# Side-chain swaps in an antibody against an excisionase-family domain

The target is an excisionase-family DNA-binding domain from Eggerthellaceae. Its site is a mostly helical surface with a few loop residues, and the binder is an antibody Fv.

Target sequence: MLSTKEAATRLGVSEPRVRAMLNKHVLEGTKIGRTWAVSEQSVENRMHTRPSAGRPRKDSSTAPAAPSYDIEAARRLYRECRATLSGTFNSAFLDQAESKEEEDFYVAVSTFFLQKRQQELIEQGVF

Starting Fv: VH: QVQLVQSGAEVKKPGASVKVSCKAFGYSFTDFLMHWVRQAPGQGLEWVGWIFPALGITNYAQKFQGRVTMTRDTSISTAYMELSRLRSDDTAVYYCARLSFGAFPSPIWGQGTMVTVSS VL: DIQMTQSPSSVSASVGDRVTIACRASESIIIAFNWYQQRPGKAPQLLIYAFKRLQSGVPSRFSGSGSGTDFTLTINSLQPEDFATYYCQQANVSRATFGGGTKLEIK

Predicted structure:
Amino acid sequence: MLSTKEAATRLGVSEPRVRAMLNKHVLEGTKIGRTWAVSEQSVENRMHTRPSAGRPRKDSSTAPAAPSYDIEAARRLYRECRATLSGTFNSAFLDQAESKEEEDFYVAVSTFFLQKRQQELIEQGVF
Amino acid sequence: QVQLVQSGAEVKKPGASVKVSCKAFGYSFTDFLMHWVRQAPGQGLEWVGWIFPALGITNYAQKFQGRVTMTRDTSISTAYMELSRLRSDDTAVYYCARLSFGAFPSPIWGQGTMVTVSS
Amino acid sequence: DIQMTQSPSSVSASVGDRVTIACRASESIIIAFNWYQQRPGKAPQLLIYAFKRLQSGVPSRFSGSGSGTDFTLTINSLQPEDFATYYCQQANVSRATFGGGTKLEIK
């Protein structure tokens, strides 16, 4: 088992980066109190399979990391999208998008919920 | 490749019925409403109604209730609109269209079918 | 049925003019609000969808705005090919309806 400092030295990255990798399960380890104990095997595996080092984590999320699927986080996102993007929608809302991709996301999600609602009404015989 | 192809022009006498067909190509016919829209010469677009091909459920504009019947045959991806008790003011181009349902999909219009009602 | 009221029913304008066409819905529209352009003898063609989004291939001189019940199509610097009839259309619920149309004529 290695300290975060020892793991950082071997990997050629910062200690905050090692802690981020542990939190994202890119490295294996056990947190003992406030301190991580890092799997030496996990560090070795990472050194031999490591893609080119990316930009520093910024509080710093590392995009794109190996996926960590969390069904409860996904359900929360679904509920928030439904609450926010299934109702009245206007051009002023779309104007606040900071990119075309963001605008496209809003239009697509709003359309999905509208189509689901309309499909339900059609199937229930309510027009 | 995605297209709607309608049956040919019809000439009818008052009191008759007409049945226009609309065949869909290049998309899932049953997943989307099929709308019918007409346009009398020199006039605006007038929505007639729709059919939902998956279930055969229809919805007609009030003006056409009792005179229009929309059907489909899902085995050949074809929708039909029948208008009965024709009058001279039913003379129009009749379009089938897949219209947007929300922001998508992009709409597709048939080429139109001229129905002429004359004595 | 949701009623769509367009104004004006016709407008006379010159090449280079700015033209504004209004459409009012009898009920609020969520996302399914469109503008169509129709040339004589042709099927309608989608111009703008989702209030303001230009269809692929539509020039940037066209713009849409509005929300709720009140909507506007604007043509900046009118071109000869823009002389056509324009229709607003909604599909907020299962029943789609069109405005009465605005015929744009050369002055």
């Amino acid at each position: 088992m290695l300290s975060t400092k020892e793991a950082a030295t071997r990997l050629g990255v910062s200690e905050p980066r090692v802690r981020a990798m542990l939190n994202k399960h890119v490295l294996e380890g056990t947190k003992i109190g406030r301190t991580w104990a890092v799997s030496e095997q996990s560090v070795e595996n990472r050194m031999h399979t490591r893609p080119s080092a990316g930009r520093p984590r910024k509080d710093s999320s590392t995009a794109p990391a190996a996926p960590s699927y969390d069904i409860e986080a996904a359900r929360r996102l679904y509920r928030e999208c439904r609450a926010t993007l299934s109702g009245t929608f206007n051009s002023a809302f779309l104007d606040q998008a900071e990119s075309k991709e963001e605008e496209d996301f809003y239009v697509a999600v709003s359309t999905f919920f509208l189509q689901k609602r309309q499909q339900e009404l059609i199937e229930q015989g309510v027009f | 490749q995605v297209q709607l192809v309608q049956s040919g022009a019809e000439v009818k006498k008052p009191g008759a019925s007409v049945k226009v067909s609309c065949k869909a190509f290049g998309y899932s016919f049953t997943d989307f409403l099929m709308h019918w829209v007409r346009q009398a010469p020199g006039q605006g677009l007038e929505w007639v109604g729709w059919i939902f091909p998956a279930l055969g459920i229809t919805n007609y504009a009030q003006k056409f209730q009792g005179r229009v019947t929309m059907t489909r045959d899902t085995s050949i991806s074809t929708a039909y609109m029948e208008l009965s008790r024709l009058r001279s003011d039913d003379t129009a181009v009749y379009y089938c269209a897949r219209l947007s349902f929300g922001a998508f999909p992009s709409p597709i219009w048939g080429q139109g079918t001229m129905v002429t009602v004359s004595s | 049925d949701i009623q769509m009221t367009q104004s004006p029913s016709s407008v006379s304008a010159s090449v280079g003019d700015r033209v504004t066409i209004a459409c009012r819905a009898s009920e609020s529209i969520i996302i399914a609000f469109n503008w169509y352009q129709q040339r004589p003898g042709k099927a309608p063609q989608l111009l703008i969808y989702a209030f303001k989004r230009l269809q692929s291939g539509v020039p940037s001189r066209f713009s849409g705005s509005g929300s709720g019940t009140d909507f506007t199509l604007t043509i900046n610097s009118l071109q000869p090919e823009d002389f056509a009839t324009y229709y607003c259309q909604q599909a907020n619920v299962s029943r789609a309806t069109f405005g009465g149309g605005t015929k744009l004529e050369i002055k």

The site spans a charged patch (D95, K100, E103, D104), a loop around F89, a helix bearing T111, L114, Q115 and Q118, and a hydrophobic patch formed by I122 and F127. Binder residues are prefixed VH or VL, and numbering is sequential along each chain. Each mutant is compared with the parent, the best design so far. All structures and outcomes are computed predictions, untested by experiment.

## VH T58V and VH F101L

What is the net effect of VH T58V with VH F101L? A predicted gain in binding, and both swaps carry forward. VH 58 only grazes F127 either way. In CDR-H3, phenylalanine lay against Q115 and Q118, with a backbone hydrogen bond to Q115, whereas leucine rests on L114 and Q118. Leucine may fit this helix better, but neither swap is tested alone.

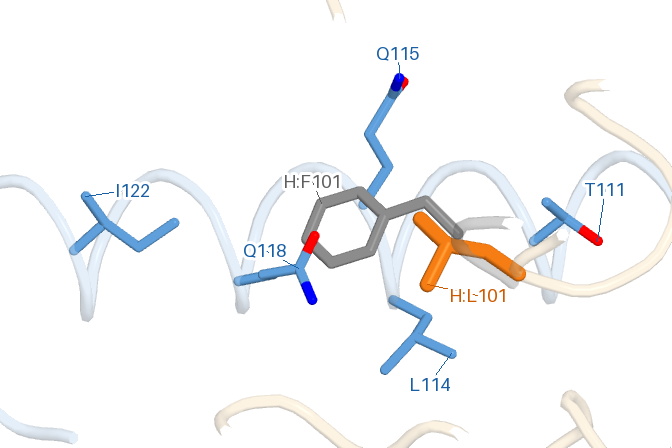
VH F101L near L114, Q115 and Q118, with the old side chain gray, the new one orange and target residues blue. Dashes in these pictures mark polar contacts in a single prediction; the text counts only contacts that most of the models share.

## VH W50Y

Is VH W50Y likely to gain or lose affinity? It is predicted to lose, so the parent stays. This CDR-H2 tryptophan covers both I122 and F127, while tyrosine keeps only I122. The smaller ring probably cannot span the hydrophobic patch.

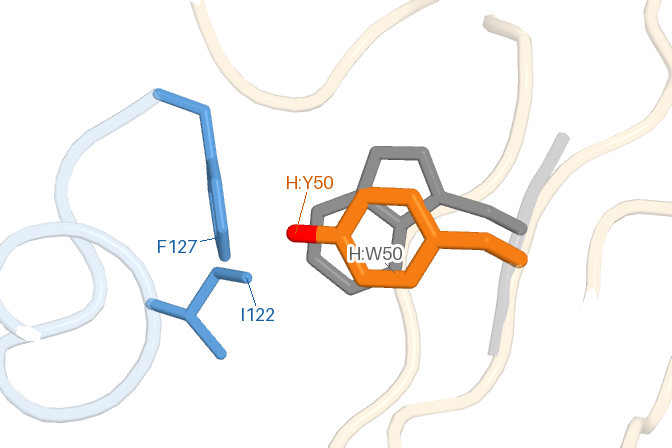
VH W50Y beside I122 and F127.

## VH G102S

Does VH G102S compromise binding? Yes, predicted binding weakens, and glycine stays. Glycine only skims T111. Serine adds a hydrogen bond to Q115, but its CDR-H3 neighbours VH A103 and VH F104 lose their hold on T111, suggesting that a side chain here displaces the loop.

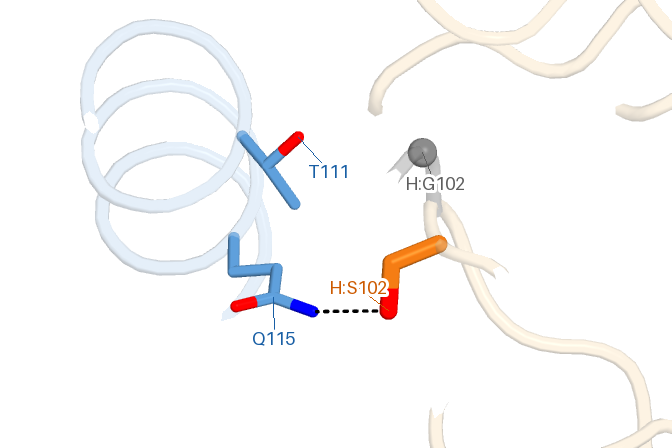
VH G102S beside T111 and Q115.

## VH I57L

What does VH I57L do to binding overall? A net loss is predicted, and the swap is dropped. Both isomers contact I122 and F127 from CDR-H2. Farther away, VL K52 gains a salt bridge to E103 and VL R53 leaves V107. These contacts do not clearly explain the loss.

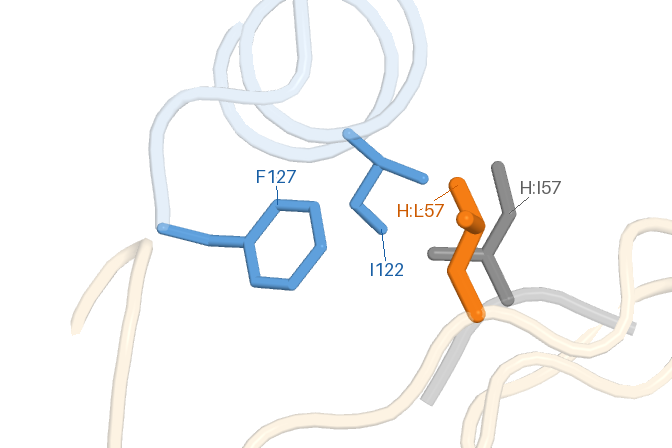
VH I57L beside I122 and F127.

## VL I29V

Should affinity rise or fall with VL I29V? A large rise is predicted, and this mutant becomes the parent. The CDR-L1 isoleucine had no stable target contact, and valine merely brushes F89, while VL F51 gains contact with N90. The smaller residue may let the loop settle better, though the contacts hardly account for so large a gain.

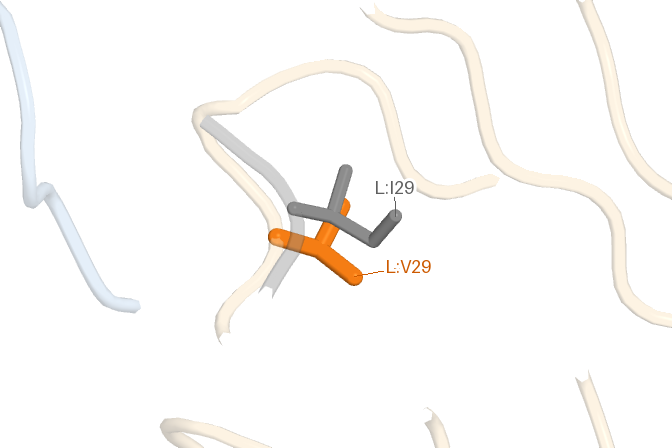
VL I29V, with no target residue close enough to be drawn.

## VL V93T and VL S94I

Do VL V93T and VL S94I together impair binding? Yes, in the prediction, and neither is kept. In CDR-L3, threonine preserves valine's backbone hydrogen bond to Q118 but gives up its packing against R117, Q118 and L121. Isoleucine reaches Q118 and L121, where serine only grazed F127. The parent's backbone bonds from VH L101 and VH F104 to Q115 also disappear. Either swap could be responsible.

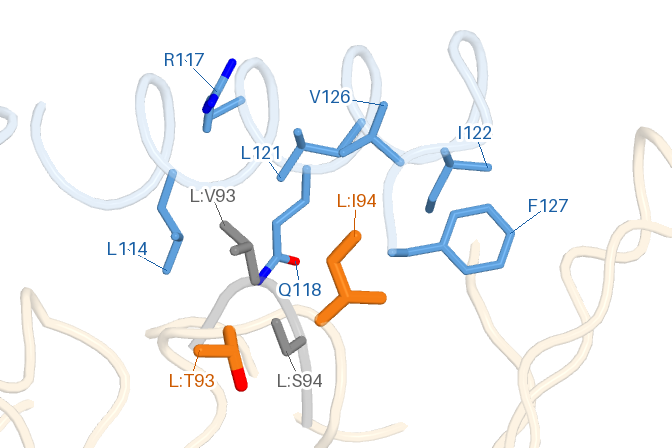
VL V93T and VL S94I near R117, Q118, L121 and F127.

## VL K52R

What is the net effect of VL K52R? Essentially none is predicted, so lysine stays. From CDR-L2, lysine touches L94 and forms salt bridges with D95 and E103. Arginine concentrates on D95, and keeping that charge pair may be enough.

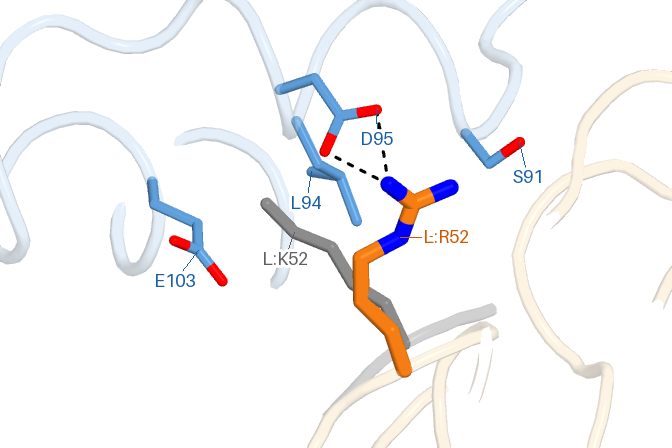
VL K52R near L94, D95 and E103.

## VH L55Q and VL S94M

Would VH L55Q with VL S94M gain or lose affinity? It is expected to lose, and the parent stands. VH 55 scarcely reaches I122 before or after. Methionine, unlike serine, nestles against Q118, L121, I122 and F127, yet both CDR-H3 backbone bonds to Q115 vanish. Both mutants that enlarge VL S94 lose these bonds, hinting that bulk there disturbs CDR-H3, although neither isolates the swap.

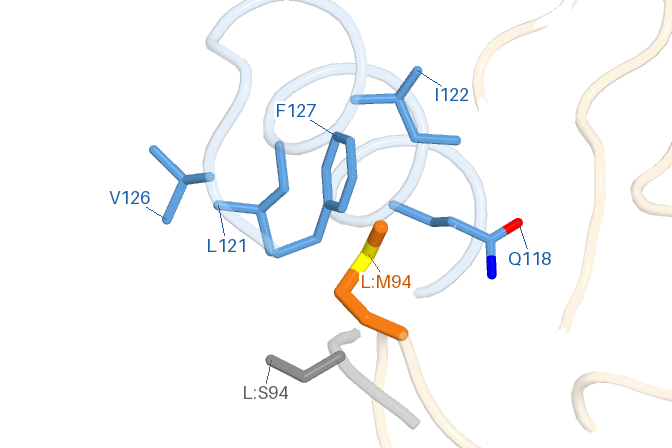
VL S94M among Q118, L121, I122 and F127.

## VH L33I

Does VH L33I compromise binding? No, predicted binding is about the same, and the parent is retained. This CDR-H1 leucine lies at the fringe of Q118 and I122. Isoleucine sits more firmly on Q118 while VL F51 loses N90, apparently an even exchange.

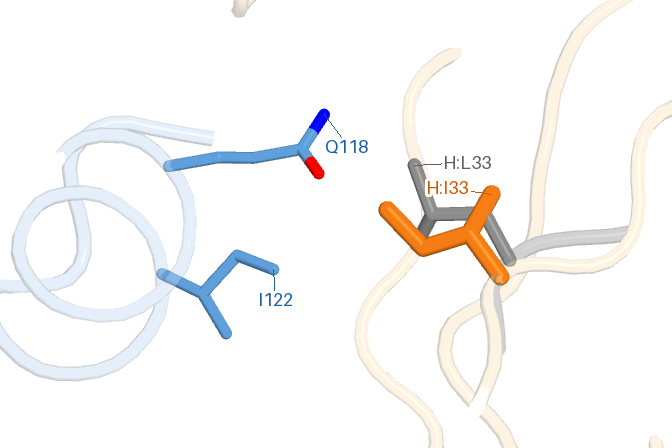
VH L33I beside Q118 and I122.

## VH L101H and VL V29W

How does binding change on balance with VH L101H and VL V29W? A large loss is predicted, and both are discarded. Histidine hydrogen-bonds to Q118 but forfeits leucine's packing on L114, Q115 and Q118 and its backbone bond to Q115. Tryptophan lacks even valine's light touch on F89, and nearby VL I31 loses F89 too. Two parts of the interface seem to suffer, and the cost cannot be divided between the swaps.

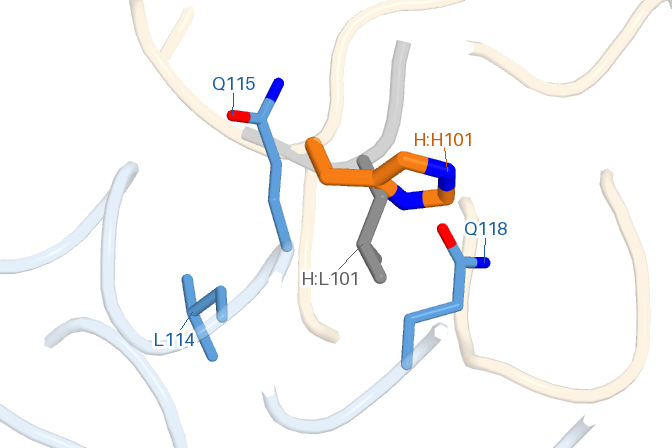
VH L101H beside L114, Q115 and Q118.

## VH W50K

Is VH W50K likely to raise or lower affinity? It lowers predicted affinity, so tryptophan stays. Lysine retains F127 but loses I122, and VH L101 slips from L114 and Q115. Tyrosine and lysine each cover only half the patch, which suggests that tryptophan's breadth matters.

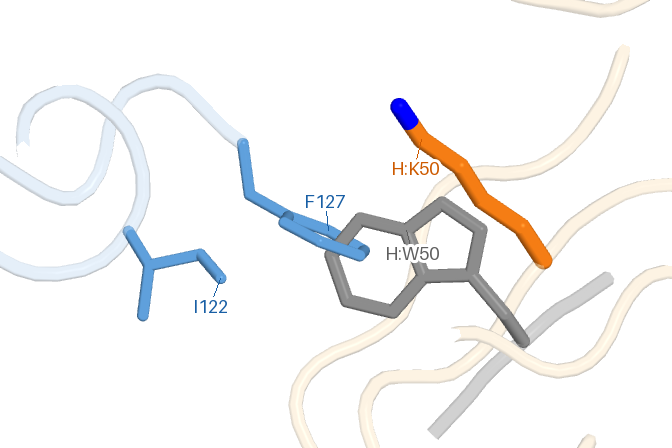
VH W50K beside I122 and F127.

## VH F52Y

Does VH F52Y weaken binding? No, it is expected to hold about level, and the parent is unchanged. Either CDR-H2 ring leans on I122, and tyrosine adds a hydrogen bond to Q119. That bond may only repay the cost of stripping water from the two polar groups.

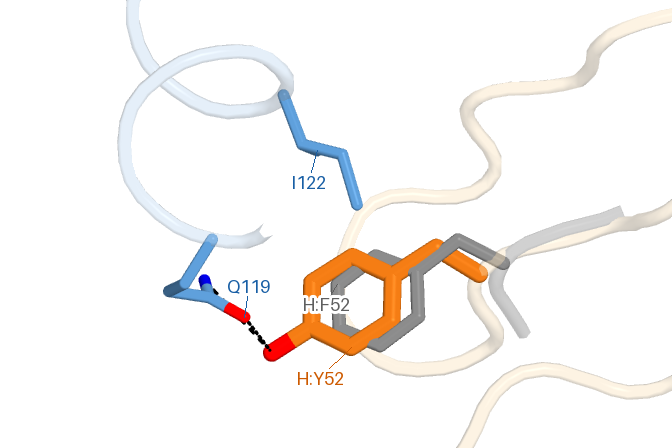
VH F52Y beside Q119 and I122.

## VH L101Q

What is the net result of VH L101Q? A loss in predicted binding, so leucine remains. Glutamine keeps the backbone bond to Q115 and adds a hydrogen bond to Q118, but no longer packs against L114, Q115 or Q118. Nonpolar fit appears to be worth more here than an extra polar bond.

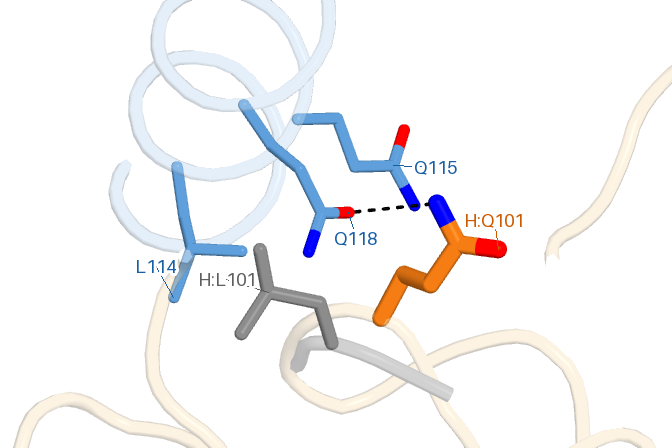
VH L101Q near L114, Q115 and Q118, with the old binder laid onto the new pose.

## VL I30N

Will VL I30N gain or lose affinity? A gain is predicted, and this mutant becomes the parent. Isoleucine touched G87 and L114. Asparagine keeps only L114, but its neighbour VL V29 now forms a backbone-to-backbone hydrogen bond with F89. Asparagine tolerates backbone shapes that isoleucine resists, which may let CDR-L1 pair with the target loop.

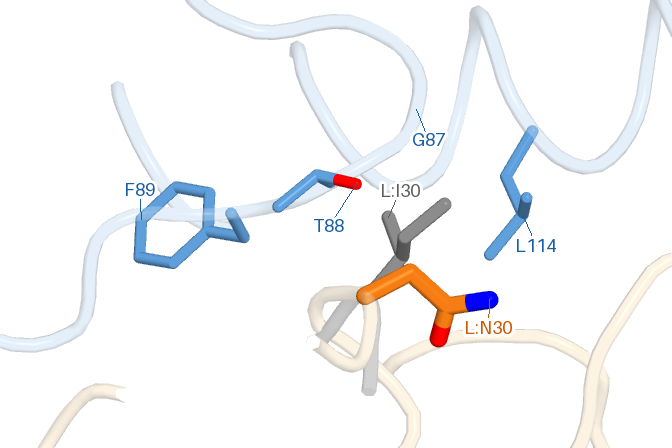
VL I30N near G87, F89 and L114.

## VL F51Y and VL R53L

Do VL F51Y and VL R53L compromise binding? Yes, modelled binding falls, and neither is kept. Tyrosine contacts F89 and S91 as phenylalanine did. Leucine removes arginine's like-charge approach to K100, but also its salt bridges to E103 and D104 and its packing on V107. The VL V29 bond to F89 goes too. The lost salt bridges are a plausible cause, though the swaps are not separated.

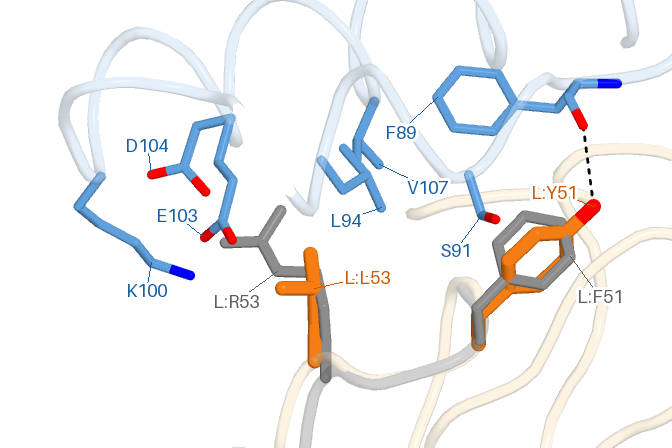
VL F51Y and VL R53L near F89, S91, K100, E103, D104 and V107.

## VH A103S

What net change follows VH A103S? Predicted binding stays about the same, and alanine remains. Both residues make a backbone hydrogen bond to T111 from CDR-H3. Serine's hydroxyl adds a second, perhaps merely replacing a bond to water.

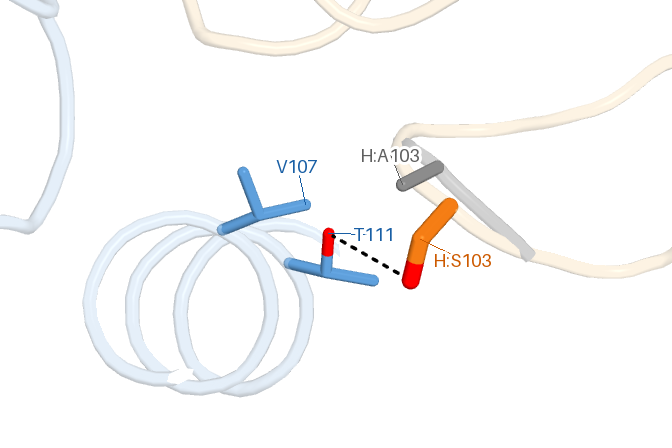
VH A103S beside V107 and T111.

## VH T58V, VH F101L, VL I29V and VL I30N together

The best design carries these four swaps and is predicted to bind far better than the starting Fv.

Final Fv: VH: QVQLVQSGAEVKKPGASVKVSCKAFGYSFTDFLMHWVRQAPGQGLEWVGWIFPALGIVNYAQKFQGRVTMTRDTSISTAYMELSRLRSDDTAVYYCARLSLGAFPSPIWGQGTMVTVSS VL: DIQMTQSPSSVSASVGDRVTIACRASESVNIAFNWYQQRPGKAPQLLIYAFKRLQSGVPSRFSGSGSGTDFTLTINSLQPEDFATYYCQQANVSRATFGGGTKLEIK

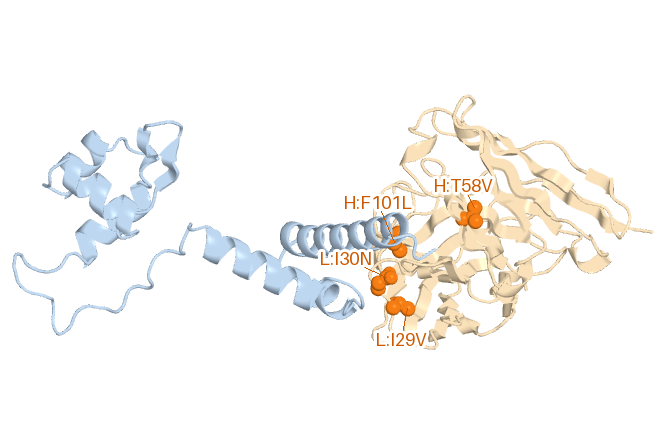
The final complex, with the target pale blue, the binder pale orange and side chains that differ from the start as orange spheres.

## What this target wants from a binder

At I122 and F127, the predictions favor a broad aromatic surface: tryptophan at VH 50, supported by phenylalanine or tyrosine at VH 52. Isoleucine is preferred to leucine at VH 57, for unclear reasons.

Along the helix, they favor leucine at VH 101, glycine at VH 102 and valine at VL 93, combining nonpolar packing with the CDR3 loops' backbone bonds to T111, Q115 and Q118.

Near F89, they favor compact valine at VL 29 and asparagine at VL 30, with VL I31 and VL F51 providing hydrophobic contact. The acidic residues appear to suit positive charge: lysine or arginine at VL 52 for D95, and arginine at VL 53 for E103 and D104.

The predictions argue against narrowing VH W50 or making VH 101 polar. Less certainly, since those swaps come in pairs, they disfavor bulk at VL 29 or VL 94 and loss of charge at VL 53. An added side-chain hydrogen bond is a poor trade when it costs existing packing or backbone bonds.